# Mutational analysis of a nanobody against a proteic killer suppression protein

The surface covered by the binder combines several strands of the target with the surrounding loops and the C-terminal tail, interspersing charged side chains with tyrosines and leucines. The target is a proteic killer suppression protein from Chitinophagaceae, and the binder is a 119-residue nanobody (VHH). All structures and binding effects described here are computed, not observed experimentally.

Target sequence: MEIVFKNQELEDIFRTGKETGKPRYGQVIVKAFVKTVIILKRAPNTMLLTKLRSLHFEALKHDLKGYHSVRVNDQYRLVFKVVKKGLKVRIMVETIEIYSLEDYH

Starting nanobody: QVQLVESGGGLVQPGGSLRLSCAASGRTFSTKIINWVRQPPGKGLEWVSGINSSSIITTYADSVEGRFTIIRDNDKKMVYLQMTSLKTEDTAVYYCARTRRRDGGFAYEGQGTQVTVSS

Backbone model:
Amino acid sequence: MEIVFKNQELEDIFRTGKETGKPRYGQVIVKAFVKTVIILKRAPNTMLLTKLRSLHFEALKHDLKGYHSVRVNDQYRLVFKVVKKGLKVRIMVETIEIYSLEDYH
Amino acid sequence: QVQLVESGGGLVQPGGSLRLSCAASGRTFSTKIINWVRQPPGKGLEWVSGINSSSIITTYADSVEGRFTIIRDNDKKMVYLQMTSLKTEDTAVYYCARTRRRDGGFAYEGQGTQVTVSS
């Protein structure tokens, strides 16, 4: 799927593999985040995500209504929007818009 | 741990404005999703608004959208609820709370702050 970052800090972390300045997440979480984004990038659609049970792909409620998440580890979730576009005749393309990495612990 | 203490409530007339404050203590405030929830007289808790750890995501219940604004200041460990165009239906005790992942409920420990909208 196409990946678009709506969060500059997370885009920089994905592109470089590291945090700049004072660490917010730590290297273990950064590596897990990068791996998770690569999984989303390689997945053809969100239907595949539902079959990857370790991801815990789900639609969020109330405070994050209109967003989805996947598990990065036991503590953090990657929060994103799924945007659907018809780019070609009879082909629906899903874009993942990454918004945040949230501590759900 | 994060502890959240509400303030800024009071008595206002319909159409009035009020700003609620949520002061946080603890090390993980900057990484937590913070919400405002309210309890109207004789009713259960109702979710009002949420803000994510970076302020990139703000969400509102349909009943308050366009009237209320949630604001976060991680340096000061504060969350605010700016309320405008207040209605009598907004009368409640307001709490700030964290989201619990397991059951989608809200964790709050403060006593709340009373908002009364009355003519």

Numbering runs sequentially along each chain and follows no antibody convention. Each round mutates the parent sequence, the best design so far, and is compared with it. CDR1, CDR2 and CDR3 denote the nanobody's variable loops.

## Round 1: S30G

Binder S30 lies in CDR1. The starting nanobody cannot be placed reliably on the target, so its contacts are unknown. Consider S30G, which tends to leave predicted binding alone. Removing the side chain does not settle the placement, and the parent sequence is kept.

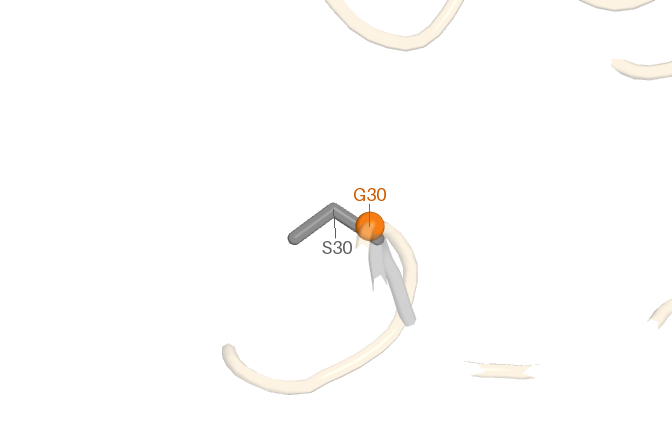
S30G, with no target residue near enough to draw; close-ups show old side chains in gray, new ones in orange and target residues in blue. Here and below, any dashes link polar atoms that lie close in one sampled model; the discussion ignores those that don't recur across predictions.

## Round 2: I33Q

Binder I33, a branched hydrophobic residue of CDR1 with no assignable partners, becomes a polar glutamine. As far as predicted binding goes, I33Q is detrimental, and it is discarded. The mutant's position is also uncertain, so a need for isoleucine's shape and hydrophobicity is only a conjecture.

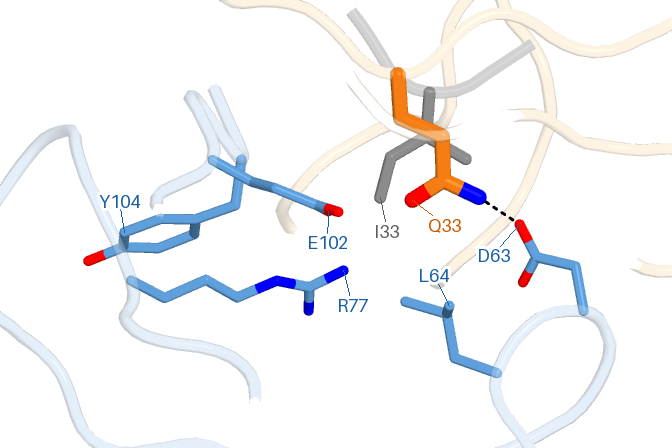
I33Q with target D63, L64, R77, E102 and Y104.

## Round 3: I33N and T99F

Binder I33 becomes a small amide while T99, in CDR3, gains an aromatic ring; neither has defined contacts beforehand. Bearing both substitutions, the binder is expected to bind less strongly, and the pair is dropped. No dependable complex emerges, and the two effects cannot be separated.

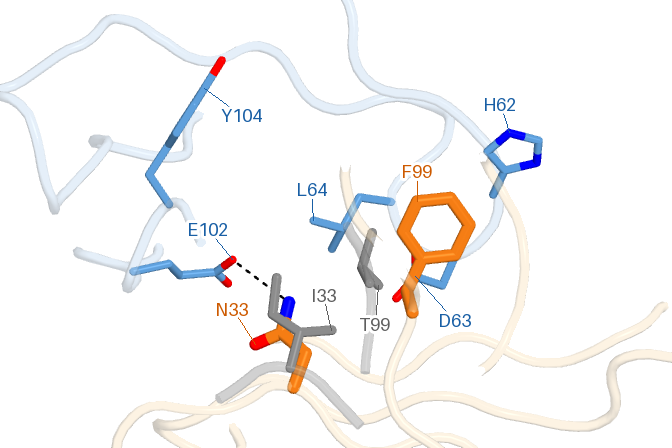
I33N and T99F with target H62, D63, L64, E102 and Y104.

## Round 4: I33Q and R101Y

We turn to I33Q combined with R101Y, which exchanges a positive charge in the binder's CDR3 for a ring. The partners of both original residues are unresolved. The pair hurts predicted binding and is rejected. Contacts offer no explanation, but I33Q was unfavorable alone, and the tyrosine fails to rescue it.

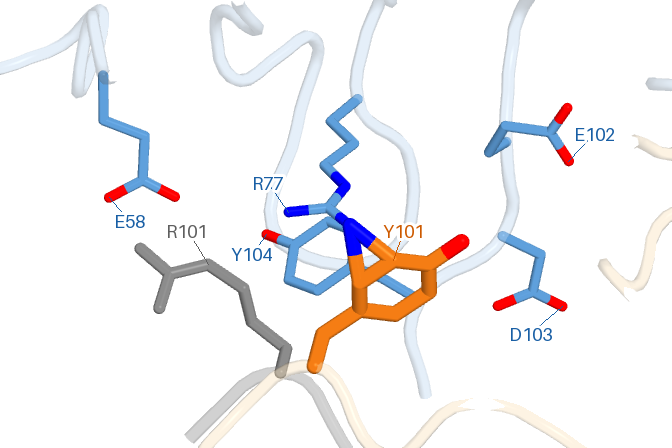
R101Y with target E58, R77, E102, D103 and Y104.

## Round 5: T59H

Binder T59 follows the CDR2 loop and has no established contacts. Introducing T59H brings a decline in modelled binding, so threonine stays. The larger ring may be harder to accommodate, although the complex is too uncertain to show this.

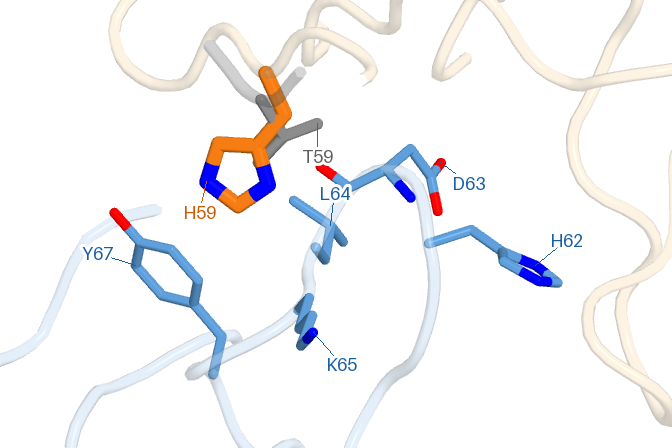
T59H with target H62, D63, L64, K65 and Y67.

## Round 6: N52R and S54N

In the binder's CDR2, whose contacts are likewise undetermined, N52 becomes a long, positive arginine and S54 an asparagine. Taken together, these mutations tend to worsen predicted binding, and neither is retained. With the orientation still unresolved, no structural cause can be assigned.

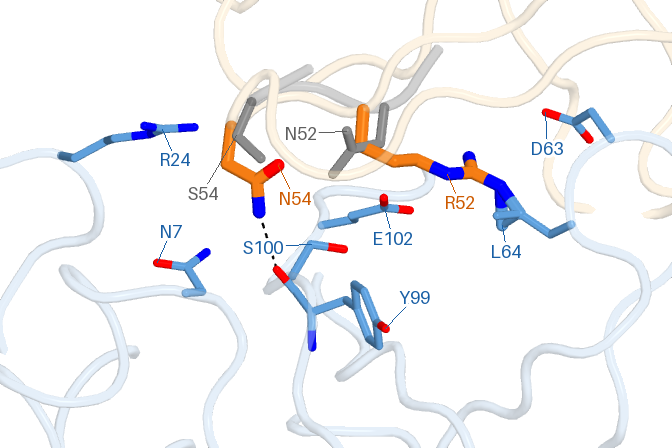
N52R and S54N with target N7, R24, Y99, S100 and E102 among the residues drawn.

## Round 7: D103Q

Binder D103, an acidic CDR3 residue without known partners, becomes a longer, neutral glutamine. In terms of computed binding, D103Q is beneficial, and it enters the parent sequence.

The nanobody can now be placed on the target, yet its Q103 makes no consistent contact, so no direct bond explains the gain. Removing a negative charge may ease the approach to a surface bearing target E58 and D63.

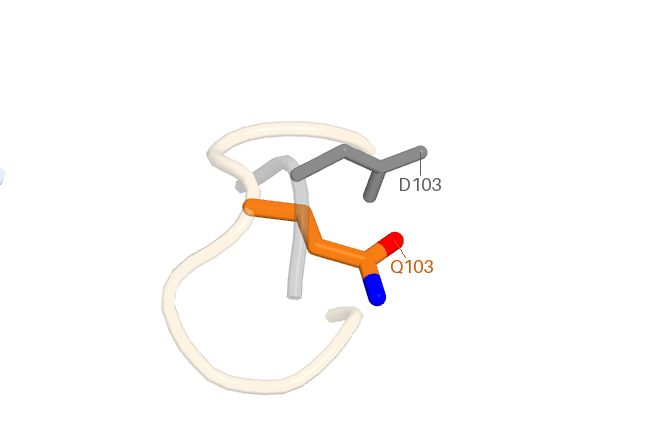
Binder D103Q, with no target residue close enough to be shown.

## Round 8: N52T and S54N

Binder N52 hydrogen-bonds to target S100 and E102, while binder S54 only grazes target N7. Carrying N52T and S54N, the nanobody is predicted to bind more strongly, and both mutations are carried forward.

The new T52 rests against target E102, and the new N54 hydrogen-bonds to the backbone of target Y99. Elsewhere, the backbone of binder S30 bonds to target R24, and binder T31 meets target Y25 and Y76. Binder I33 loses contact with target D63, and binder D62 loses its salt bridge to target K65.

The gain plausibly reflects better seating of CDR1 and CDR2. S54N also appeared in round 6, hinting that position 52 prefers a compact residue, but the parent sequences differ and neither mutation is isolated.

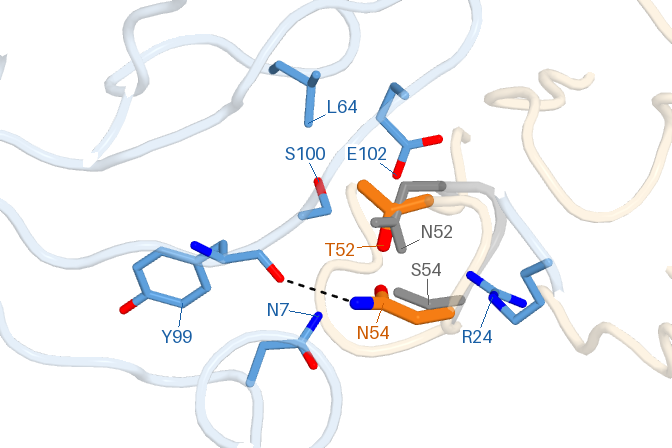
N52T and S54N with target N7, R24, L64, Y99, S100 and E102.

## Round 9: G104D

We next examine G104D, which places an acid at a flexible position of the binder's CDR3 that has no persistent target contact. It helps predicted binding and joins the parent sequence.

The aspartate makes no lasting contact either. However, binder N35 gains a hydrogen bond to target D63, and the backbone of binder R101 gains one to target R77. That binder arginine also leaves target Y104 and approaches the like-charged target R71, while binder W47 parts from target H62. The benefit is probably indirect: replacing glycine may restrict the loop to a more suitable conformation.

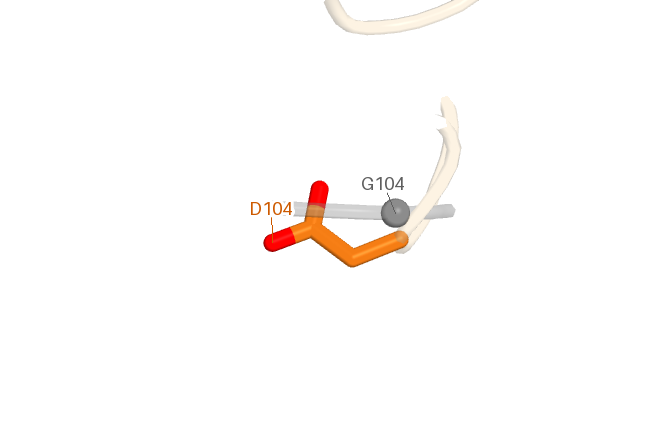
G104D, with no target residue within drawing distance.

## Round 10: R100Y and Q103E

Binder R100 only brushes target Y104. Binder Q103 now hydrogen-bonds to target E58 and the backbone of target K61, and lies against target L60. Introducing R100Y and Q103E produces a large decline in predicted binding, and the parent sequence stands.

The new tyrosine remains as peripheral as the arginine, whereas the glutamate holds none of the glutamine's contacts. Target D63 also loses its bond to binder N35 and its packing with binder T99. Repulsion between the glutamate and target E58 would agree with round 7, although R100Y may contribute.

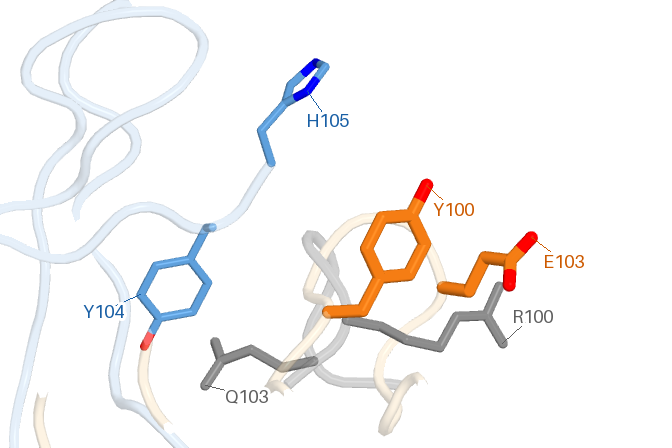
Q103E and R100Y with target Y104 and H105, the previous binder superimposed on the new pose.

## Round 11: T31H

Binder T31 sits against target Y25 and Y76 and shares a backbone-to-backbone hydrogen bond with target D103. Consider T31H, which tends to leave computed binding about where it was; it is not adopted.

Histidine keeps the backbone bond and both packs against and hydrogen-bonds to target Y76 and R24, the latter bond going to the backbone. Binder S53 also gains a bond to target R24. Losing the contact with target Y25, together with the cost of stripping water from polar groups, may offset these additions.

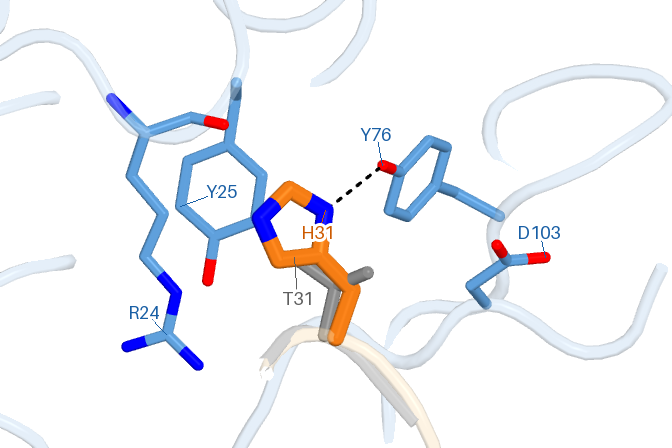
T31H with target R24, Y25, Y76 and D103.

## Round 12: T31G and R101W

T31G removes the binder side chain touching target Y25 and Y76. R101W replaces the binder arginine that lies near target R71 and bonds through its backbone to target R77. For predicted binding, the combination is strongly detrimental, and it is discarded.

Glycine retains only the backbone bond to target D103. Tryptophan contacts target L60, R77 and Y104, and binder F106 reaches target H62. Meanwhile, binder S30, I33 and N54 lose their respective contacts with target R24, Y104 and Y99. Either the flexible glycine or the bulky tryptophan could unseat CDR1 and CDR2, outweighing any relief of charge repulsion.

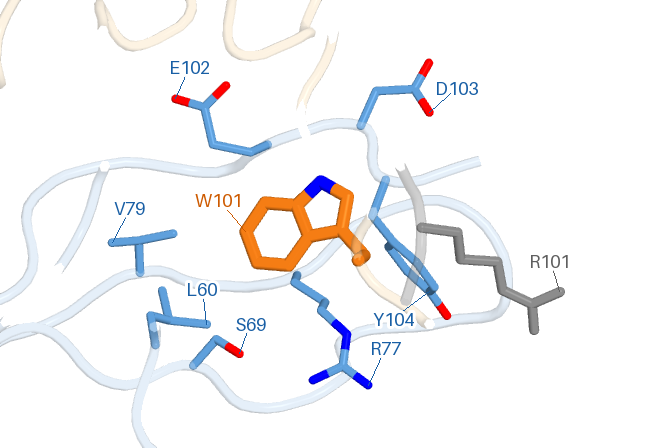
R101W with target L60, S69, R77, V79, E102, D103 and Y104.

## Round 13: I33F and Q103N

Binder I33 nestles among target L64, E102 and Y104, while binder Q103 engages target E58, L60 and K61. Bearing I33F and Q103N, the binder is expected to bind far less strongly, so neither is kept.

Phenylalanine touches target D63 and L64 and bonds through its backbone to target E102, but no longer meets target Y104. Asparagine, one methylene shorter than glutamine, makes only glancing contacts, suggesting insufficient reach for the former hydrogen bonds. Among other shifts, binder T52 gains contact with target S100, and binder T99 loses its packing with target D63. This round alone cannot apportion the loss.

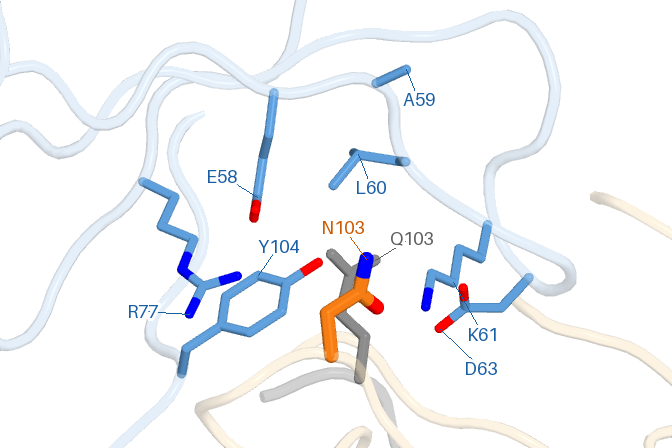
Q103N with target E58, A59, L60, K61, D63, R77 and Y104.

## Round 14: N54D

We now take up N54D, which puts a charge on the binder residue bonded to the backbone of target Y99. It hurts modelled binding, and asparagine is retained.

Aspartate bonds instead to target N7 and S100 and lies close to the negative target E102. Binder T31 trades target Y25 and Y76 for more contact with target D103, and binder I33 leaves target L64. Because the two side chains are similar in shape, charge repulsion and the loss of the amide's hydrogen-bond donor are the likely causes.

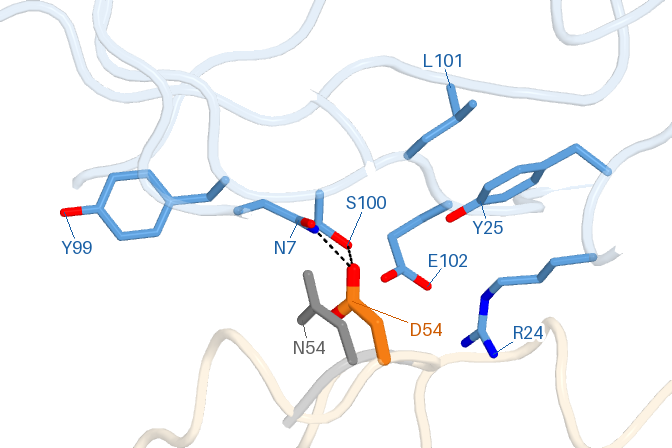
N54D with target N7, R24, Y25, Y99, S100, L101 and E102.

## Round 15: I33F

Here only binder I33, the neighbor of target L64, E102 and Y104, is changed. Introducing I33F gives a decline in predicted binding, and the parent sequence is unchanged.

The ring again contacts target D63 and L64 and misses target Y104. Binder N35 loses its bond and packing with target D63, and binder T99 its packing there, suggesting that the ring crowds them out. Together with the polar replacements, this points to a preference for a medium-sized aliphatic residue. The steeper fall in round 13 implies that Q103N carried an additional cost.

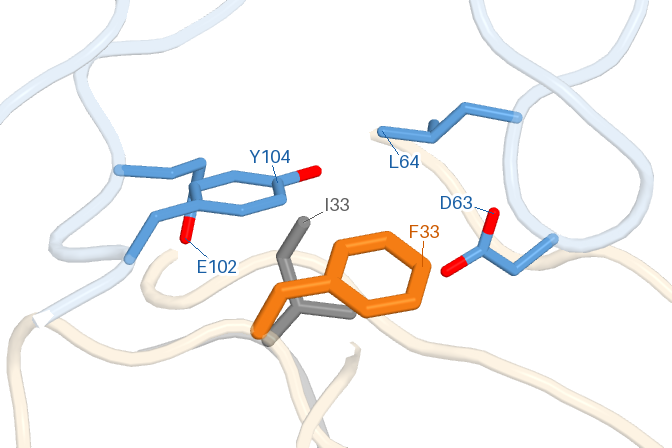
I33F with target D63, L64, E102 and Y104.

## Round 16: S53A

Binder S53, in CDR2, hydrogen-bonds to target E102 through both its backbone and its hydroxyl. Consider S53A, which tends to worsen predicted binding greatly and is rejected.

Alanine preserves only the backbone bond. Binder T31, N54 and T99 also lose their respective contacts with target Y25, Y99 and Y104, although binder T31 gains a bond to target D103. The hydroxyl therefore appears to anchor CDR2 and help align the wider interface.

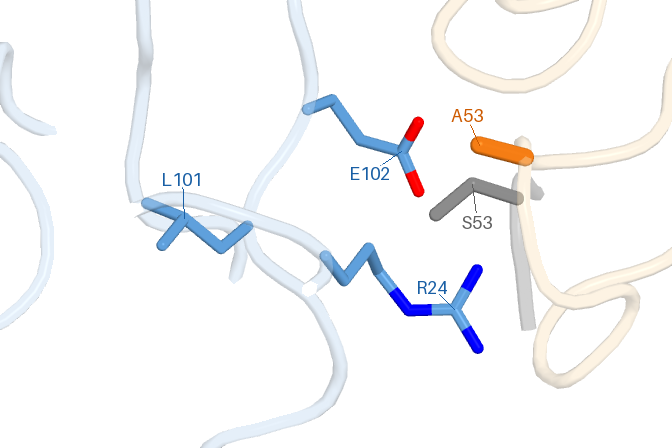
S53A with target R24, L101 and E102.

## The resulting design and the target's preferences

The best design carries N52T, S54N, D103Q and G104D. Its predicted binding is far better than that of the starting nanobody, and its interface is modelled with confidence.

Final sequence: QVQLVESGGGLVQPGGSLRLSCAASGRTFSTKIINWVRQPPGKGLEWVSGITSNSIITTYADSVEGRFTIIRDNDKKMVYLQMTSLKTEDTAVYYCARTRRRQDGFAYEGQGTQVTVSS

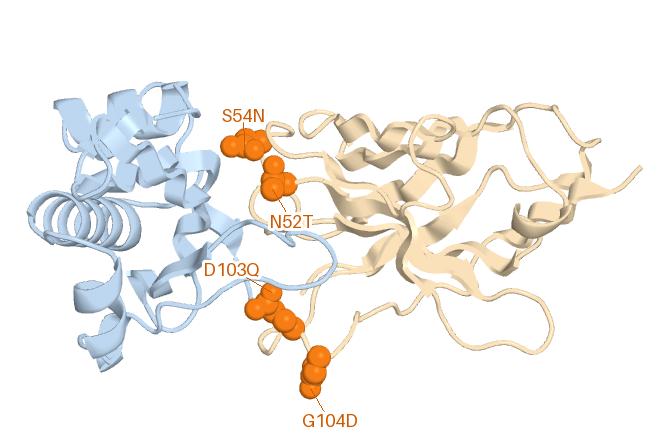
The whole final complex, with the target in pale blue, the binder in pale orange and the side chains that differ from the start as orange spheres.

The predictions favor a binder built around two target acids, E102 and D63. At target E102, they favor small, neutral, polar residues in CDR2: above all the hydroxyl of binder S53, flanked by T52 and by N54, whose amide reaches the backbone of target Y99. Target D63 is surrounded by hydrogen bonds from binder N35, T59 and T99 and by the rings of binder W47 and F106, although most of these positions were not varied individually. Between the two acids, binder position 33 fares better with isoleucine than with the polar or aromatic alternatives tried.

In CDR3, the predictions favor a neutral amide with glutamine's reach at binder position 103, facing target E58, and aspartate over glycine at 104, probably for loop shape. Binder position 31 accepts threonine or histidine against target Y76. The changes predicted to be best avoided are acids at binder positions 54 and 103, shortening at 103, removal of the hydroxyl at 53 and, in the starting background, histidine at 59. Arginine at 52, glycine at 31 and aromatics at 99 to 101 are also suspect, though they were tested only alongside other mutations.